Scientist: An arginine sits on a helix of our target, a transcriptional regulator from Nostocales, with leucines and a tyrosine close by. The binder is a nanobody, numbered sequentially along its chain rather than by an antibody scheme.

The target sequence is: MAQNIGIEPMHPREFKKIHDTPIYLMHRLSGYPQATITHWLADESSTRYRQPKQHVLNHFGAIHRLLSSI

The starting nanobody is: EVQLQESGGGLVQAGGSLRLSCAASGRIDSRTVIGWFRQAPGKEREFVAEILLVISLPYYADSVKGRFTISRDNAKNTVYLQMNSLKPEDTAVYYCAARGWSSLDAAYWGQGTQVTVSS

In silico complex, binder last:
Amino acid sequence: MAQNIGIEPMHPREFKKIHDTPIYLMHRLSGYPQATITHWLADESSTRYRQPKQHVLNHFGAIHRLLSSI
Amino acid sequence: EVQLQESGGGLVQAGGSLRLSCAASGRIDSRTVIGWFRQAPGKEREFVAEILLVISLPYYADSVKGRFTISRDNAKNTVYLQMNSLKPEDTAVYYCAARGWSSLDAAYWGQGTQVTVSS
Repeated sequence: MAQNIGIEPMHPREFKKIHDTPIYLMHRLSGYPQATITHWLADESSTRYRQPKQHVLNHFGAIHRLLSSI
Repeated sequence: EVQLQESGGGLVQAGGSLRLSCAASGRIDSRTVIGWFRQAPGKEREFVAEILLVISLPYYADSVKGRFTISRDNAKNTVYLQMNSLKPEDTAVYYCAARGWSSLDAAYWGQGTQVTVSS
């Protein structure tokens, strides 16, 4: 198994809370459409909620690592 | 407070290139976005490009994409706008502006530098 290089998966909701990033910036940082990000940010009990797939969690984790290392 | 000083404007022939500089000083932090706006006579000010300083992440207006490149000096708070393939419609006063990444509007503005592109 490849060794973990210090990147932890991160839900887009947690990412937004930590960095105080508006949705437009989450779009620019990640490339995901704003509508898609909005679905990930909806309350988990809402019919609008979409569970992010694992690669999305890894992606936001990597961006988080990048922003935090600076 | 943030102070911004533009330089590098001038007269250039169509198809030519010009490099603008924006020297930023004051309280610059990891959430700072520095960008360029332009205003032609009789027109409203329009967005050109901006860069998120912490990771040098650029963003461009469609009208300049592929022709203009925004960048920063890693050693100092200076932002550049490299303008290639210039057209007469690029003629304007170019302003450097700074904001926090959560803000909708720029909080600080430079004085502007004139760019004139002759046909």

How do they meet?

Colleague: All structures and outcomes here are computed, not measured, with each effect coming from a comparison of predicted interfaces. That arginine, target Arg28, forms a salt bridge with Glu50 in the binder's CDR2 and lies against binder Leu57 and Tyr59. Val54 and Ile55, also in CDR2, touch target Ile70 and Leu66, respectively.

In CDR3, Trp101 rests on target Thr21, Leu25 and Leu67, hydrogen-bonds to the His19 backbone, and uses its own backbone to bond with Tyr24. Binder Ser102 hydrogen-bonds to the side chain and backbone of target Asp20. Binder Arg99 hydrogen-bonds to target Tyr24, though it lies near the like charge of Arg28.

Scientist: What does S30R/L57F/G100D/L104P do?

Colleague: It is predicted to bind more tightly and becomes the incumbent, the design that further mutations build on. In CDR1, Ser30 has no stable contact, whereas Arg30 hydrogen-bonds to target His19 and the Leu67 backbone. Phe57 keeps leucine's contact with target Arg28, and its broader ring also reaches Leu29. Positions 100 and 104 have no lasting contacts before or after.

Elsewhere, binder Arg31 gains a salt bridge to target Asp20 and binder Leu52 settles against target Leu25, while Ser102 loses its bond to the Asp20 side chain. The wider interface plausibly helps, but no single mutation can take the credit.

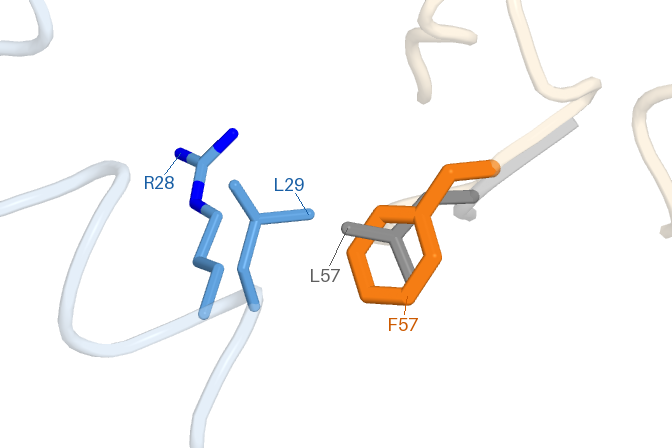
L57F beside target Arg28 and Leu29, with the old side chain gray, the new one orange and target residues blue. Here and below, any dashes link polar atoms that lie close in one sampled model; the text goes by what most predictions agree on, which may be fewer bonds.

Scientist: How about R30S/F57L/R99V/A106V?

Colleague: That variant ranks far worse and has no reliable placement on the target. It undoes the Arg30 and Phe57 substitutions, and valine cannot reproduce Arg99's hydrogen bond to target Tyr24. Binder Ala106 has no stable contact to lose. The incumbent stays.

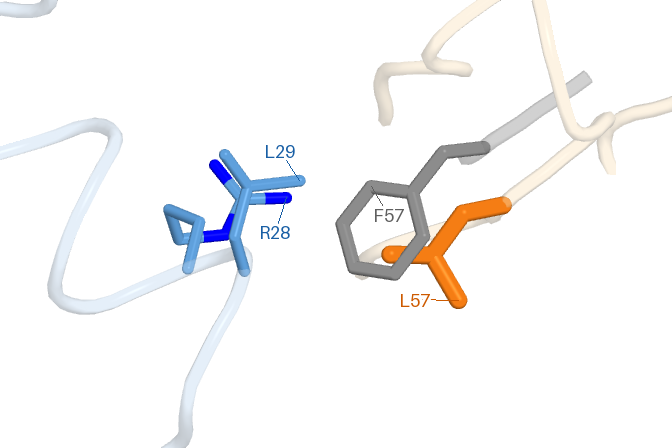
F57L next to target Arg28 and Leu29.

Scientist: And E50Y/L52K/F57M?

Colleague: Binding is predicted to be much weaker, and the complex is uncertain. Tyrosine lacks the charge that pairs Glu50 with target Arg28, lysine brings a charge where Leu52 meets target Leu25, and methionine replaces Phe57's flat ring. Any of these could contribute.

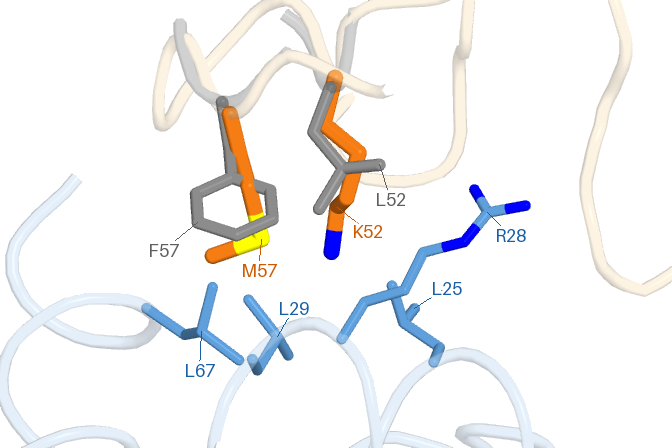
L52K/F57M overlaid on the incumbent's pose, with target Leu25, Arg28, Leu29 and Leu67.

Scientist: What happens with D29S/S103L/A106Y?

Colleague: It ranks better, so these mutations join the incumbent. None of these binder positions touches the target consistently, before or after, and Trp101's backbone hydrogen bond to target Tyr24 disappears. The contacts do not explain the gain.

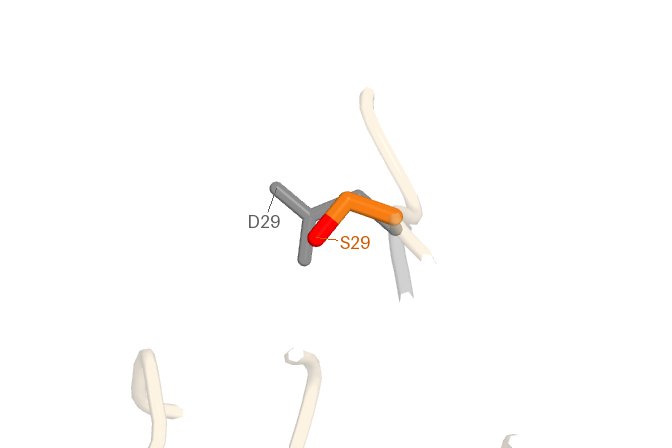
D29S on the binder, with no target residue near enough to draw.

Scientist: Where does I55L/Y59H/R99G land?

Colleague: It is strongly disfavored by the calculation, which finds no convincing arrangement. In the incumbent, Ile55 lies against target Leu66 and Leu67, and leucine branches differently. Histidine offers target Arg28 a smaller ring than Tyr59 does, and Gly99 has no side chain to reach target Tyr24.

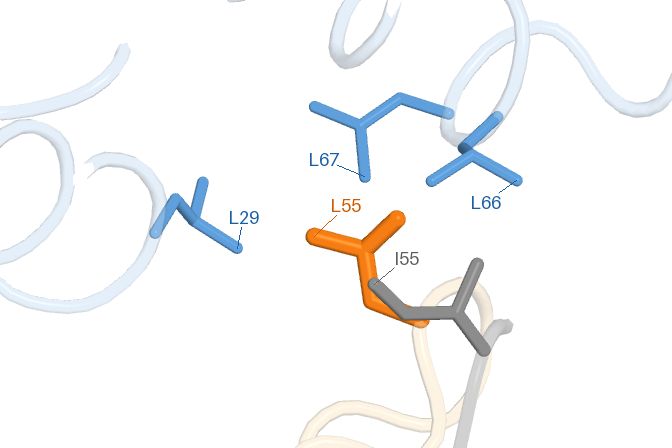
I55L placed on the incumbent's pose, near target Leu29, Leu66 and Leu67.

Scientist: What about I28L/R99Y/S102G?

Colleague: The modelled interface deteriorates sharply. Tyr99 keeps the hydrogen bond to target Tyr24 and removes the positive charge near target Arg28, which sounds helpful. However, Gly102 only grazes target Asp20, where serine sits snugly, and binder Trp101 loses contact with target Leu67. Binder position 28 has no regular partner either way. Looser CDR3 packing may outweigh any relief from repulsion.

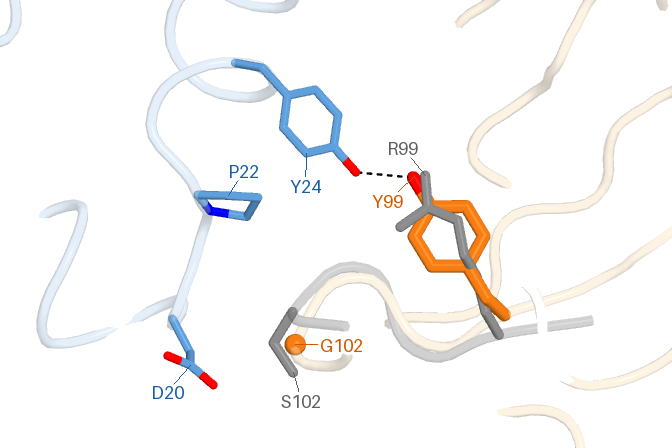
R99Y/S102G with target Asp20, Pro22 and Tyr24.

Scientist: How does R30F/E50L/F57N/S102Y compare?

Colleague: It is predicted to diminish binding greatly, leaving no trustworthy pose. Phenylalanine cannot supply Arg30's hydrogen bonds to target His19 and Leu67, nor leucine Glu50's salt bridge. Asn57 gives up the ring over target Arg28 and Leu29, and Tyr102 might crowd target Asp20.

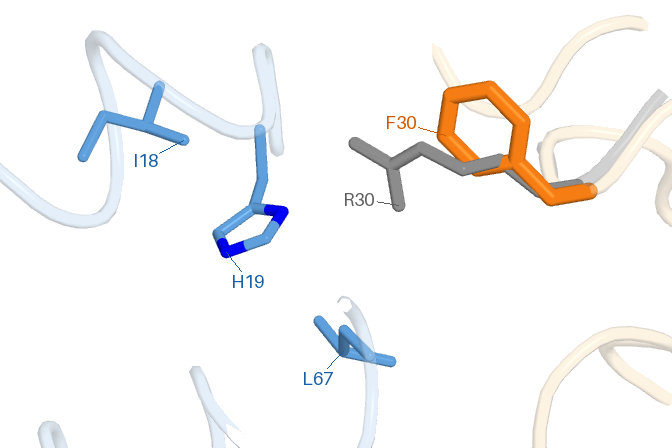
R30F superimposed on the incumbent's pose, by target Ile18, His19 and Leu67.

Scientist: Suppose the mutations are R31N/E50D/F57R.

Colleague: Then the design ranks much worse, with its position unresolved. Asn31 lacks the charge to pair with target Asp20. Asp50 stays acidic but has less reach toward target Arg28, and Arg57 would put a positive charge beside that same arginine, where phenylalanine provides a neutral surface.

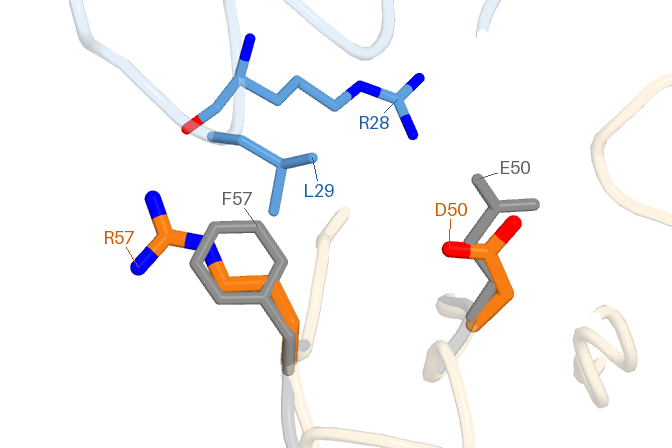
E50D/F57R on the incumbent's pose, alongside target Arg28 and Leu29.

Scientist: What comes of R31G/I55Y/Y59R?

Colleague: Predicted binding is far weaker, and no dependable complex emerges. Glycine removes Arg31's salt bridge to target Asp20. Tyrosine may be too bulky for Ile55's place against target Leu66 and Leu67, while Arg59 could repel target Arg28, which Tyr59 rests against.

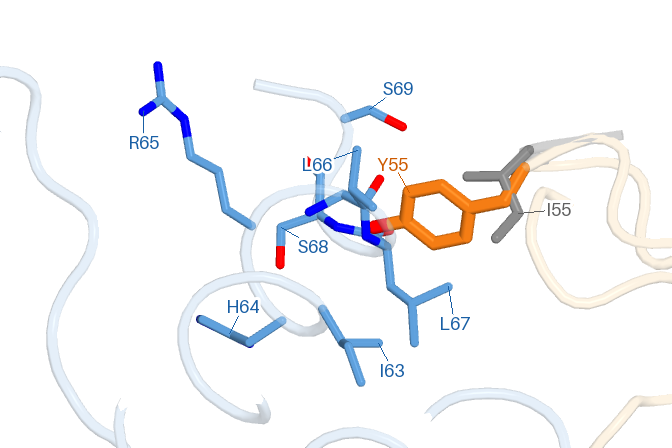
I55Y overlaid on the incumbent's pose, with the target stretch from Ile63 to Ser69.

Scientist: And R31E/L52F/Y59F?

Colleague: The calculation heavily disfavors it and cannot place it with confidence. Glu31 would face target Asp20 with a like charge, a plausible cause. But Phe52 also enlarges the side chain on target Leu25, and Phe59 drops the hydroxyl from the ring beside target Arg28, so the effects cannot be separated.

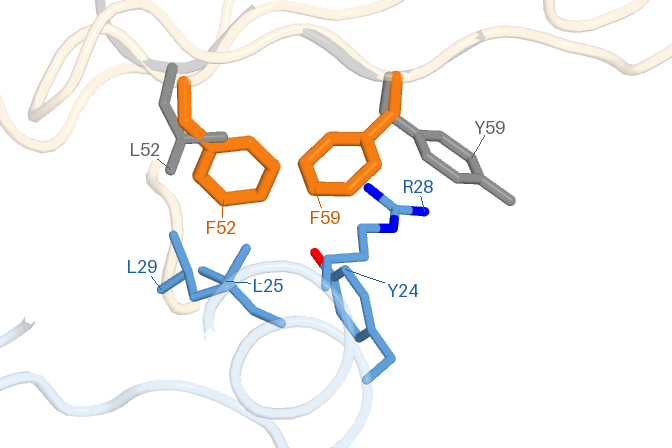
L52F/Y59F set on the incumbent's pose, near target Tyr24, Leu25, Arg28 and Leu29.

Scientist: How does L52G/I55T/Y59F fare?

Colleague: It ranks far worse, without a credible binding mode. Glycine removes Leu52's contact surface for target Leu25, and threonine is smaller and more polar than Ile55 beside target Leu66 and Leu67. Every charged residue is retained, which suggests that salt bridges alone are not enough. The share due to Y59F remains unknown.

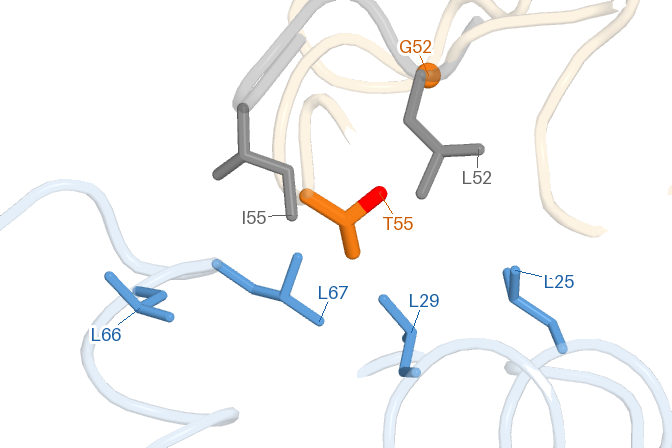
L52G/I55T mapped onto the incumbent's pose, with target Leu25, Leu29, Leu66 and Leu67.

Scientist: What is the prediction for R31A/E50R/Y59E/W101Y?

Colleague: It is expected to bind much more weakly, and its orientation is unclear. Ala31 cannot pair with target Asp20. Arg50 reverses the charge facing target Arg28, and an acid in place of Tyr59 does not rescue the combination. Tyr101 also has less ring surface than tryptophan for target Thr21, Leu25 and Leu67.

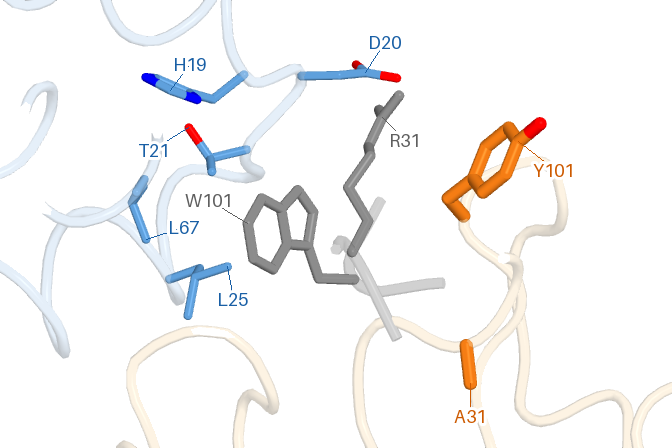
R31A/W101Y on the incumbent's pose, among target His19, Asp20, Thr21, Leu25 and Leu67.

Scientist: What about R31N/L52N/F57Y/R99H?

Colleague: These mutations are predicted to diminish binding severely, with no settled pose. Asparagines replace both the charge that pairs with target Asp20 and the nonpolar side chain on target Leu25. Tyr57 adds a hydroxyl to the ring near target Leu29, and His99 may be too short to reach target Tyr24.

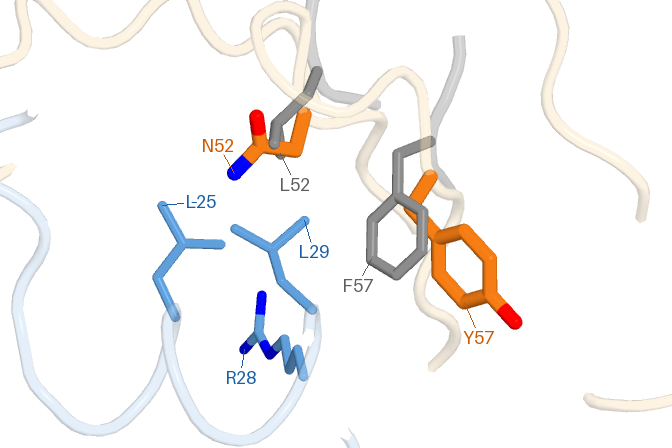
L52N/F57Y superimposed on the incumbent's pose, beside target Leu25, Arg28 and Leu29.

Scientist: What does R31S/L52Y/I55L/R99K change?

Colleague: The modelled interface deteriorates greatly as it rearranges. Ser31 loses the salt bridge to target Asp20, and Lys99, though still positive, loses the bond to target Tyr24. Tyr52 touches target Tyr24 as well as Leu25, but Leu55 merely brushes target Leu29 and Leu66, whereas isoleucine lies against Leu66 and Leu67.

Binder Phe57 gains contact with target Leu25, and the binder backbone at Pro58 hydrogen-bonds to target Tyr24 and Arg28. Meanwhile, binder Glu50 and Tyr59 both let go of Arg28. The new contacts apparently fail to repay those lost.

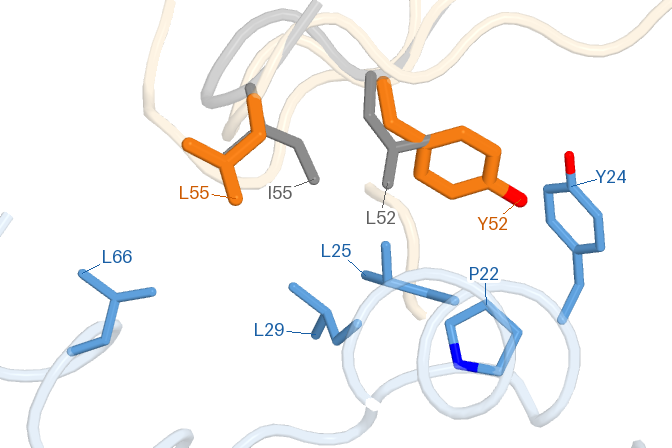
L52Y/I55L with the old binder laid onto the new pose, near target Pro22, Tyr24, Leu25, Leu29 and Leu66.

Scientist: And R31T/F57Y/S102K?

Colleague: It ranks much worse and cannot be positioned reliably. Lysine in place of Ser102, which touches target Asp20, might seem able to replace the salt bridge lost with Arg31, but there is no sign of a rescue. The extra hydroxyl on the ring facing target Arg28 and Leu29 may also matter.

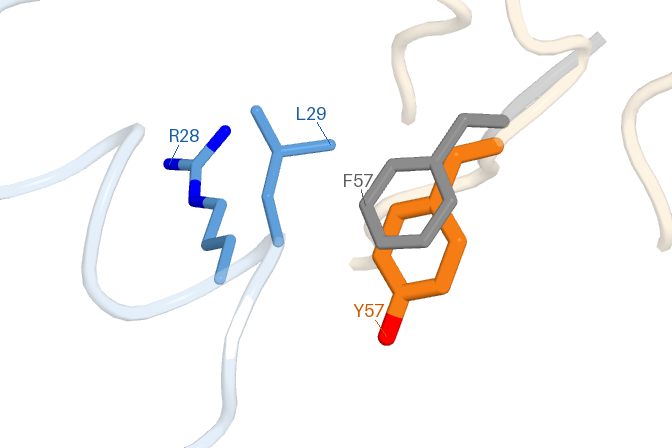
F57Y placed on the incumbent's pose, by target Arg28 and Leu29.

Scientist: How does I55L/W101F/S102I do?

Colleague: It is strongly disfavored by the calculation, and its geometry is uncertain. Phenylalanine is smaller than Trp101 and lacks the ring NH that can bond to the target's His19 backbone. Ile102 brings nonpolar bulk toward target Asp20, and Leu55 changes the shape presented to target Leu66 and Leu67. Hydrophobicity alone seems insufficient.

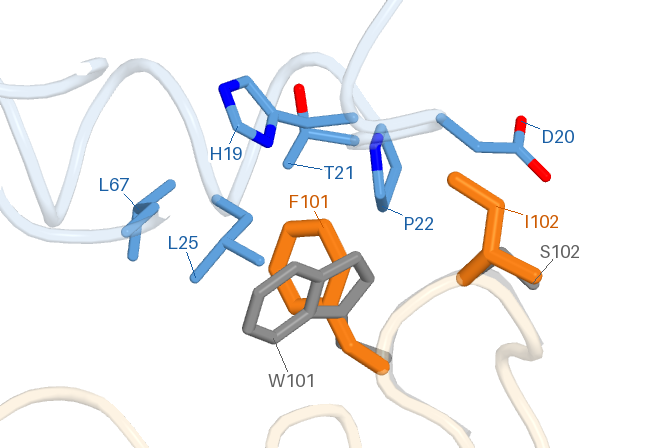
W101F/S102I overlaid on the incumbent's pose, with target His19, Asp20, Thr21, Leu25 and Leu67.

Scientist: What follows from L52K/F57K/R99Q/S102A?

Colleague: The variant is predicted to bind far more weakly, with no well-defined complex. Lysines replace the binder's nonpolar contacts with target Leu25, Arg28 and Leu29, probably a poor match for leucines flanking a positive charge. Gln99 shortens the partner of target Tyr24, and Ala102 removes a hydroxyl beside target Asp20.

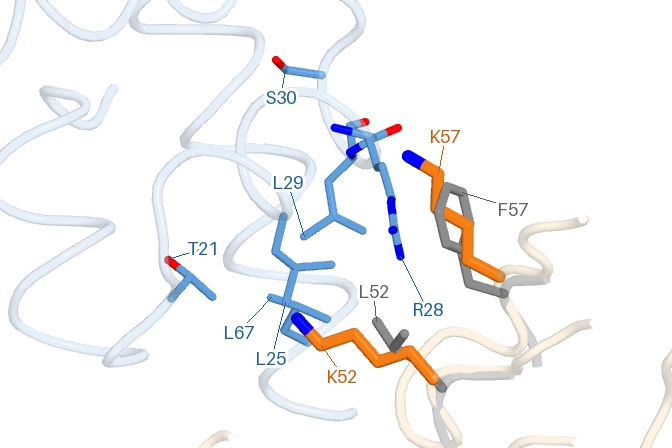
L52K/F57K set on the incumbent's pose, near target Leu25, Arg28, Leu29 and Leu67.

Scientist: And F57E/Y59Q/R99V/W101T?

Colleague: It ranks far worse than the incumbent and lacks a convincing pose. Glu57 could in principle attract target Arg28, but the rings of Phe57 and Tyr59 are gone. Val99 has no side-chain donor for target Tyr24, and threonine is unlikely to span target Thr21, Leu25 and Leu67 as Trp101 does.

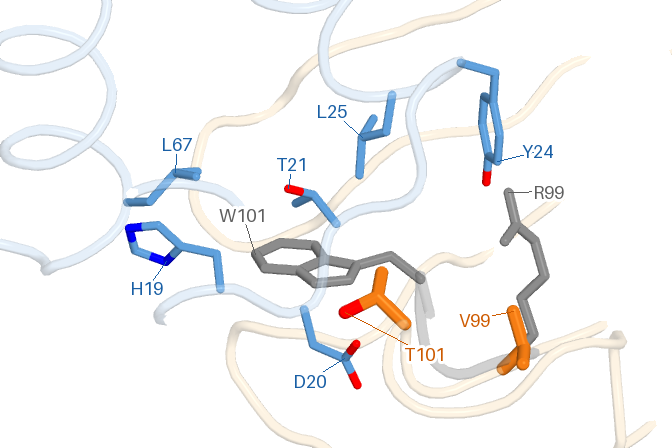
R99V/W101T on the incumbent's pose, among target His19, Thr21, Tyr24, Leu25 and Leu67.

Scientist: Which design is best overall?

Colleague: The one combining S30R/L57F/G100D/L104P with D29S/S103L/A106Y. It ranks far better than the start, and its interface is predicted with moderate confidence.

Its sequence is: EVQLQESGGGLVQAGGSLRLSCAASGRISRRTVIGWFRQAPGKEREFVAEILLVISFPYYADSVKGRFTISRDNAKNTVYLQMNSLKPEDTAVYYCAARDWSLPDYAYWGQGTQVTVSS

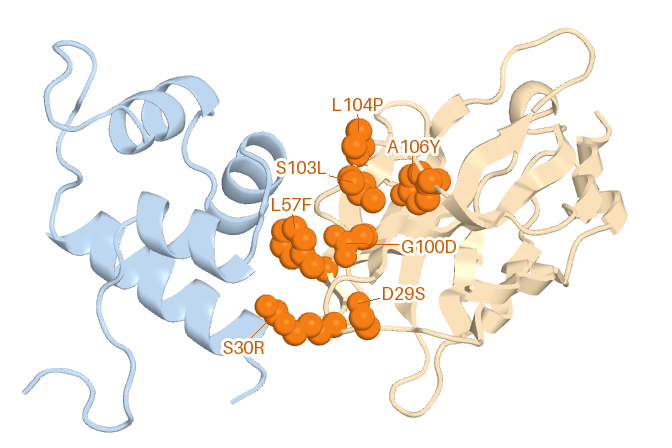
The whole final complex, with the target pale blue, the binder pale orange and side chains that differ from the start as orange spheres.

Scientist: So what does this target want from a binder?

Colleague: Since the mutations come in groups, the preferences at each position are inferences. Around target Arg28, the predictions favor an acid with enough reach, binder Glu50, together with the aromatic rings of Phe57 and Tyr59. For the target's leucines they favor well-fitted nonpolar side chains: binder Leu52 on Leu25, Phe57 on Leu29, Ile55 on Leu66 and Leu67, and Trp101 across Leu25 and Leu67, where it also bonds to the His19 backbone.

The favored polar partners are binder Arg30 for target His19 and the Leu67 backbone, Arg31 and a small Ser102 for target Asp20, and Arg99 for target Tyr24, despite the like charge nearby. The predictions disfavor combinations that break the salt bridges, put charged or polar groups against the leucines, add positive charge beside target Arg28, or shrink Trp101. Even mild-looking swaps such as I55L and Y59F deserve caution, because they appear only in variants that rank far worse.